# Designing a minibinder against a class I SAM-dependent methyltransferase

How can a small protein cover a broad hydrophobic surface while also satisfying the charges and backbone groups along its rim? That is the problem at this site on a class I SAM-dependent methyltransferase from Bacteroidota, where the strands display leucine, valine and phenylalanine side chains. Every structure and change in binding described here is predicted, not measured.

Target sequence: MHSRISKKLHADNIEVIVGNIDHTLPETLAKLSAKIDFAYFDANHRYEPTVRYFEDCLPYMHNDSVFIFDDIYWSDEMTQAWEYIKKHPQVTLTVDLFWIGLVFFRKEQVKEHFTLRF

Starting binder, 71 residues: QDFEVDADSGSYERLVRALLRALRVLARVMKKAGVPEYRNFERAAKRMERELKKSPESALEVFAEFFRALQ

Predicted starting complex, target first:
């Protein structure tokens, strides 16, 4: 399912970054003329790149942005990255769906973390 | 029910609203990209919104069904 979303998408003010993000993310961010509505992070499953990519995208988020992180329990490192993201001051609401994590930034929401298991 | 949520009833409504937002954003992105499966996300959001009128729990059941089908 996520492979169809992992392709790079070009719409008016929507960017989805896919592939070797270490080489493409700085270039893509430098070209942005608008904020990011939606970002799907399906990178190398390591702590440092995941947190770095998250931080790199933060200046471009807005109140209605949704970030999705894939495989948040792939490894101890990804679990640590997920914990870092949940604690981040700009993050207000998260939804932990085990396979993926949803991250919201709406300022009017209290800081709140939901865990759903099916 | 097949899901666990650590929340009160007000929290359930906040959770449902967040999930609806995610479904709608994904549907919009997929539609602009020409991915026909966007319709599945739109239908799920409409069903969740309808069920939310009954209760947040009913809406979460719809989401659970949809999410399990994605996996």

The binder lays helix 1 across target Phe38, Val95 and Phe104, and helix 3 against target Leu97, Ile100 and Phe118. A short binder strand runs beside the target strand ending at Arg117. Changes always refer to binder residues, and each trial is compared with the baseline, the best design so far.

Trial 1. Asp2Asn with Ala7Ser is predicted to be helpful. Both sit in loops flanking the binder's strand. Position 2 sheds its charge but still only grazes target Arg117 and Phe118, while position 7 loses its packing on target Phe114. Target Leu116 now meets binder Phe3 instead of Leu15. These contacts do not clearly explain the gain. Both changes enter the baseline.

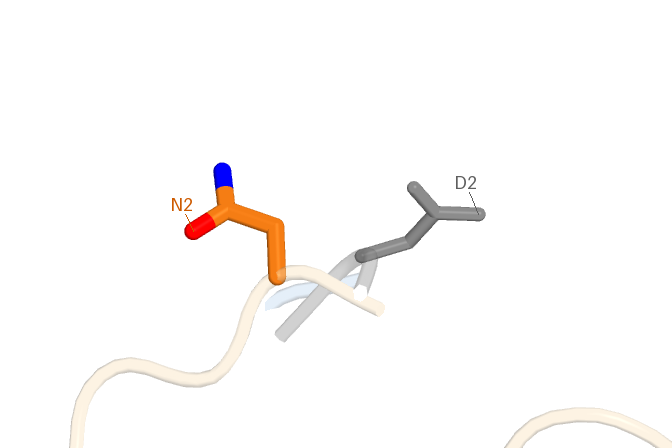
Asp2Asn, with the old side chain gray and the new one orange; target residues, blue in these close-ups, are too distant to be drawn here. In every panel, a dashed line is a polar contact in that particular model; the description keeps to bonds found in a majority of the models.

Trial 2. With Ser11Gln and Leu15Phe, computed binding falls sharply. Loop residue Ser11 rests on target Phe114, and Leu15 of helix 1 on target Val95 and Phe114. Both replacements are larger and may crowd this spot, but the variant has no reliable modelled position on the target to inspect.

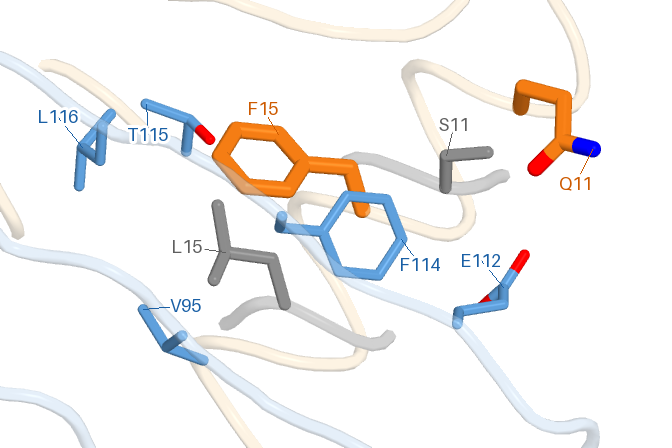
Leu15Phe and Ser11Gln with target Val95, Glu112, Phe114, Thr115 and Leu116.

Trial 3. Leu19Ala with Val29Asn is predicted to be strongly deleterious. In helix 1, Leu19 covers target Val95 and Val29 covers target Phe38. Shrinking one and making the other polar plausibly weakens the hydrophobic face at separate points. Again, no dependable arrangement of the complex emerges.

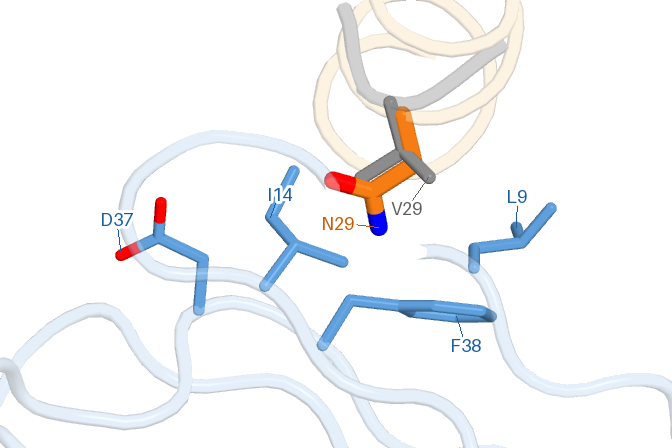
Val29Asn, with the variant superimposed on the earlier design's pose, beside target Leu9, Ile14, Asp37 and Phe38.

Trial 4. Leu15Ile and Lys32Leu, both in helix 1, make the design much less likely to bind, by the model. Ile15 keeps target Phe114 but trades Val95 for Leu116. Leu32 reaches target Ile14, where lysine had no lasting partner. However, binder Phe3, Ala22 and Val25 lose target Leu116, Phe104 and Val66, respectively, suggesting that the binder sits differently.

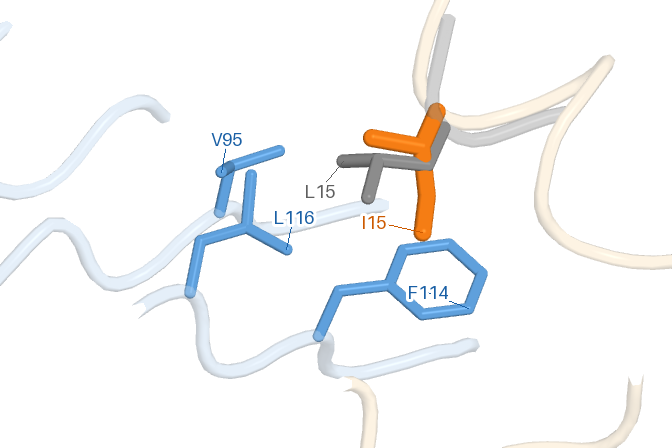
Leu15Ile with target Val95, Phe114 and Leu116.

Trial 5. Leu15Pro with Phe63Ile is predicted to be harmful. Proline, which tends to disrupt helices, also exchanges target Val95 for Leu116. In helix 3, Phe63 spans target Leu97, Leu116 and Phe118, whereas the smaller isoleucine only brushes Phe118. New hydrogen bonds to target Glu112 apparently cannot offset the lost packing and the broken salt bridge from binder Arg28 to target Asp37.

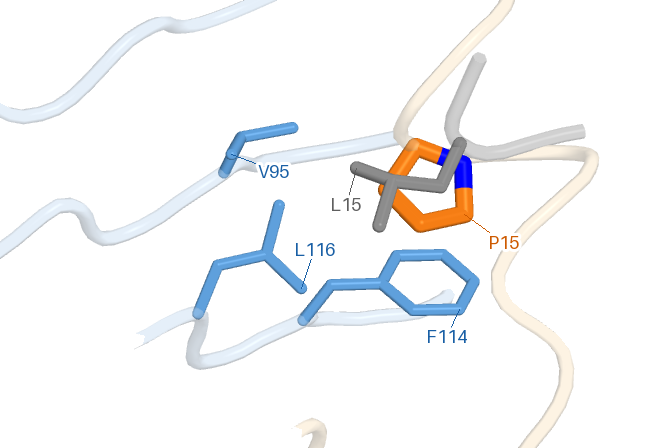
Leu15Pro with target Val95, Phe114 and Leu116.

Trial 6. Computed binding goes up with Glu4Asp and Ser11Asn. In the baseline, Glu4 only skims the target's strand; Asp4 makes a backbone-to-backbone hydrogen bond with target Arg117. Asn11 largely lets go of target Phe114, while binder Ser7 and Ser9 gain hydrogen bonds to target Glu112. The strand and loop may be better seated, though neither change can be credited alone. Both join the baseline.

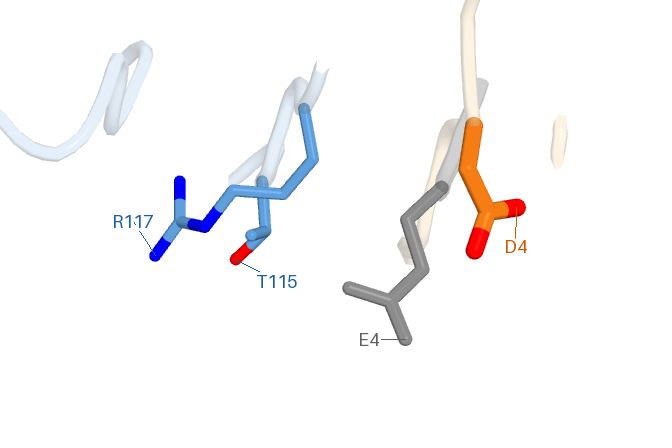
Glu4Asp with target Thr115 and Arg117.

Trial 7. Ser9Arg with Phe67Met is predicted to be deleterious. In the loop, Arg9 replaces serine's hydrogen bonds to target Glu112 with packing on Val110 and Glu112 and a hydrogen bond to the target's Lys111 backbone. In helix 3, Met67 keeps target Phe118 but loses Leu97 and Ile100. A flexible chain may cover this patch less well than a ring.

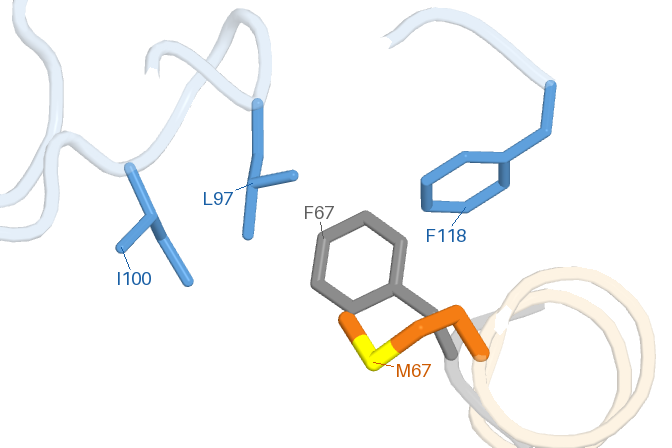
Phe67Met with target Leu97, Ile100 and Phe118.

Trial 8. Asp6Glu with Arg68Lys is predicted to be neutral, and the baseline stays. Strand position 6 still pairs with target Thr115 through the backbone, and Lys68 in helix 3 rests on target Phe118 as arginine does. Keeping both charges and contacts probably explains the tolerance.

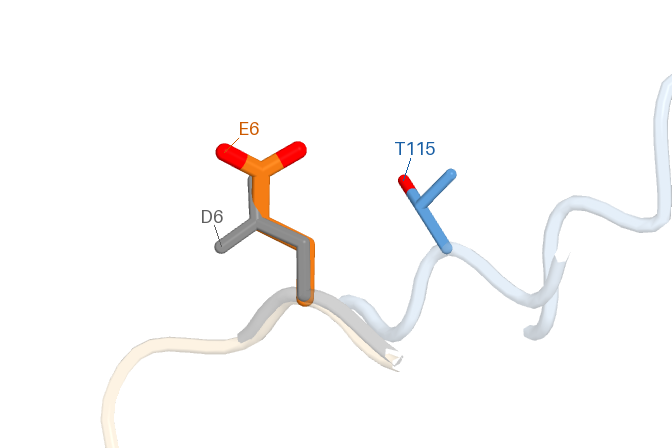
Asp6Glu with target Thr115.

Trial 9. Asp8Leu and Ala18Gly send computed binding far down. Loop position 8 hardly reaches target Glu112 either way, so leucine finds no hydrophobic partner. In helix 1, Ala18 fits against target Leu93 and Phe104, which glycine scarcely touches. Removing the methyl group may both leave a gap and loosen the helix.

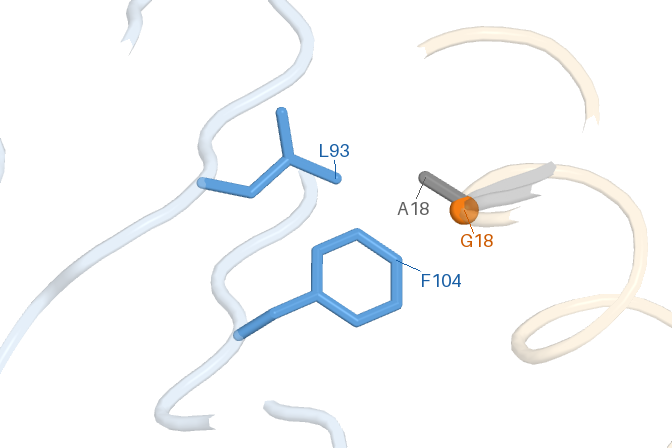
Ala18Gly with target Leu93 and Phe104.

Trial 10. Ala18Gly, now with Ala22Leu, is predicted to be very harmful. Gly18 again slips from target Leu93 and Phe104. One helical turn along, Leu22 reaches target Ile68 and Leu102 but gives up alanine's contact with Phe104. Binder Ser7 and Ser9 also release target Glu112. The shared glycine is a suspect in both losses, although it is never tested alone.

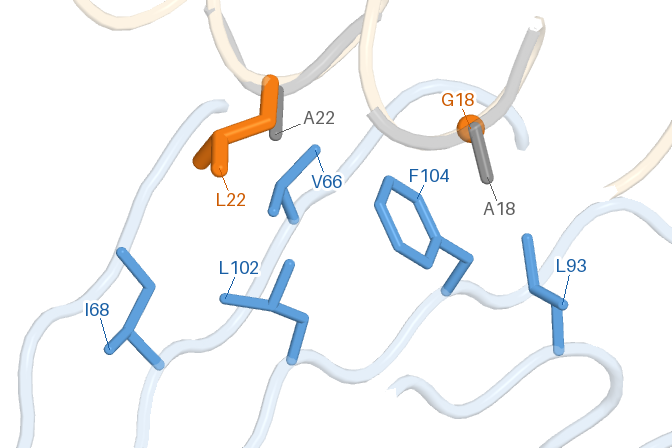
Ala22Leu and Ala18Gly with target Val66, Ile68, Leu93, Leu102 and Phe104.

Trial 11. With Arg28Leu and Phe67Trp, the model finds binding less likely. Leucine removes the salt bridge from helix 1 to target Asp37 and finds no replacement. Trp67 retains target Leu97, Ile100 and Phe118, but binder Ala18 loses target Leu93 and Ala22 loses Phe104. The missing charge pair, the bulkier ring or both could be responsible.

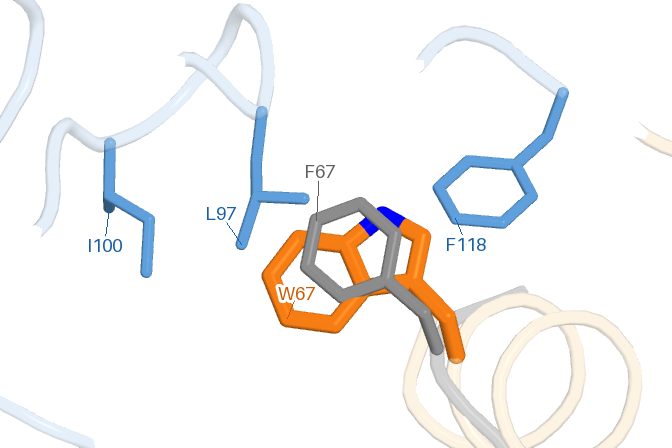
Phe67Trp with target Leu97, Ile100 and Phe118.

Trial 12. Phe3Leu with Ala33Met lowers computed binding. Leu3, just before the strand, still lies on target Leu116 and Phe118, and Met33 in helix 1 still meets target Leu9. Packing even grows elsewhere, so the contacts leave this result unexplained.

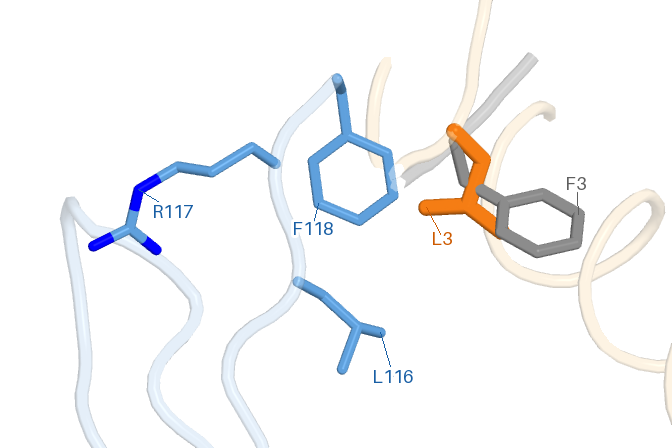
Phe3Leu with target Leu116, Arg117 and Phe118.

Trial 13. Asp6Ser with Leu26Phe is predicted to be harmful. Ser6 preserves the backbone bond to target Thr115. In helix 1, Leu26 touches both target Phe38 and Ile68, but phenylalanine reaches only Phe38. The flat ring may fit less well than branched leucine, although the lost charge at position 6 could also matter.

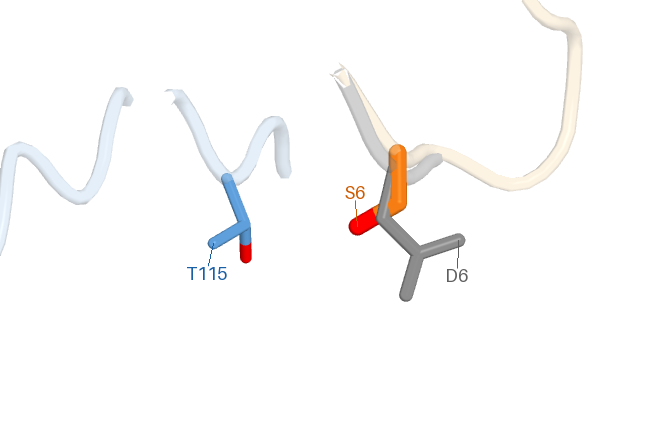
Asp6Ser with target Thr115.

Trial 14. Val5Met and Ala18Leu leave the design far less likely to bind, by the model. Strand position 5 makes only glancing contact before and after. Leu18 adds target Phe114 to Leu93 and Phe104, yet binder Asp4 loses its backbone bond to target Arg117. Extra bulk may displace the binder. Together with the glycine variants, this hints that position 18 tolerates only a narrow range of sizes.

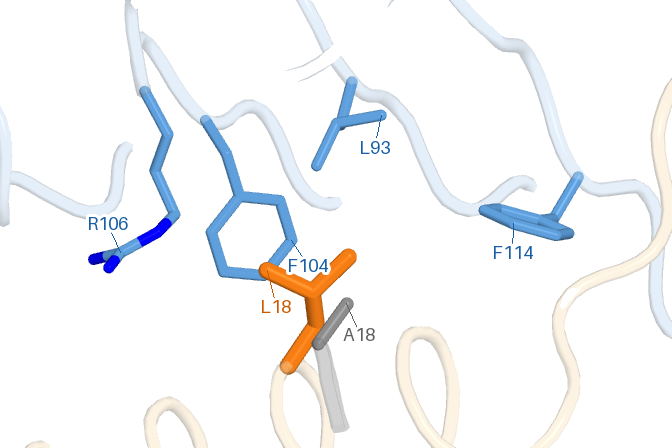
Ala18Leu with target Leu93, Phe104, Arg106 and Phe114.

Trial 15. Gly10Gln with Gln71Thr is predicted to be harmless but no better, so neither is kept. Loop position 10 remains at the fringe of target Glu112, and the binder's last residue loses only a faint touch on target Trp99. Neither appears to carry much of the interface.

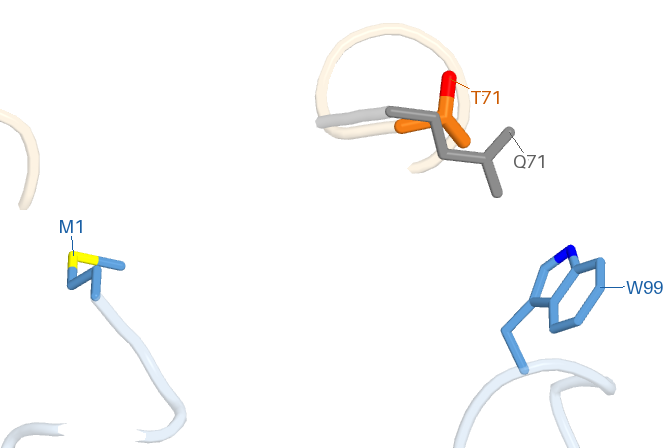
Gln71Thr with target Met1 and Trp99.

Trial 16. Computed binding goes down with Phe3Tyr and Leu70Ala. Tyrosine adds a hydroxyl while keeping target Leu116 and Phe118, and position 70 in helix 3 has no stable target contact in either form. Binder Ser7 and Ser9 lose their hydrogen bonds to target Glu112, so the cost may be indirect.

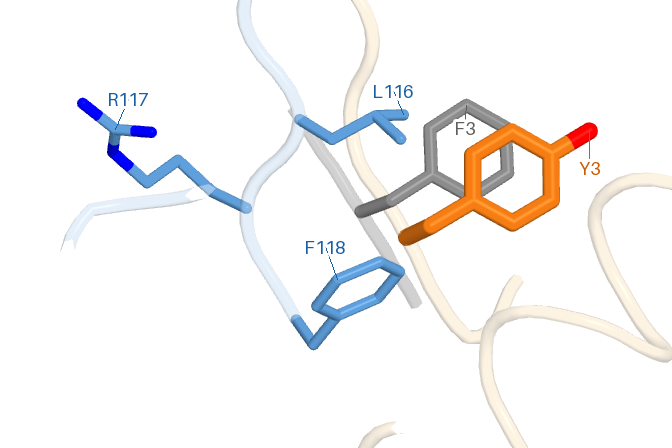
Phe3Tyr with target Leu116, Arg117 and Phe118.

Trial 17. Phe3Leu with Gly10Ala is predicted to be deleterious. This time Leu3 holds target Phe118 but not Leu116, and Ala10 loses glycine's faint contact with target Glu112. The backbone bonds to target Thr115 and Arg117 disappear, as does the hydrogen bond from binder Ser7 to target Glu112. Phe3 may help position the strand, though every replacement of it comes with another change.

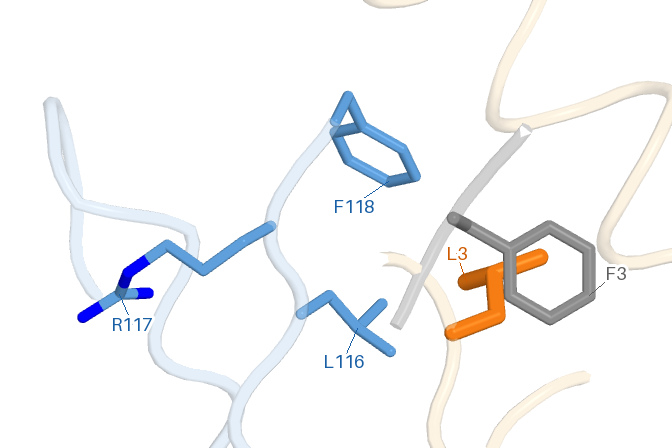
Phe3Leu with target Leu116, Arg117 and Phe118.

The best design is that of trial 6, carrying Asp2Asn, Glu4Asp, Ala7Ser and Ser11Asn. It is predicted to bind better than the start, with a confidently modelled interface.

Final binder: QNFDVDSDSGNYERLVRALLRALRVLARVMKKAGVPEYRNFERAAKRMERELKKSPESALEVFAEFFRALQ

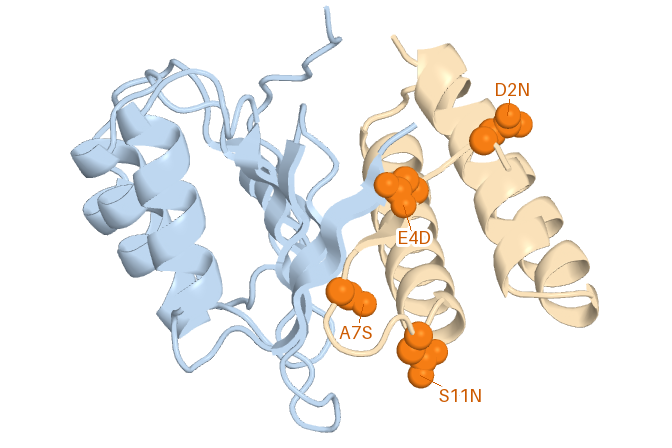
The final complex, with the target pale blue, the binder pale orange and side chains that differ from the start as orange spheres.

What does this target want? Because the changes come in pairs, preferences at single positions are inferences. The predictions favor a closely fitted hydrophobic face on binder helix 1: leucine at 15 and 26 against target Val95 and Ile68, alanine at 18 and 22 against target Phe104, and Val29 against target Phe38, with Leu19 retained. They also favor phenylalanine at binder positions 3, 63 and 67, around target Phe118.

At the rim, they favor backbone pairing of binder positions 4 and 6 with target Arg117 and Thr115, small polar serines at 7 and 9 beside target Glu112, and salt bridges from binder Arg14 and Arg28 to target Glu112 and Asp37. Similar charged residues appear acceptable at binder positions 6 and 68. The predictions argue against adding bulk, glycine, proline or polar groups to the packed face of helix 1, and against gaining a hydrophobic contact at the expense of the strand pairing.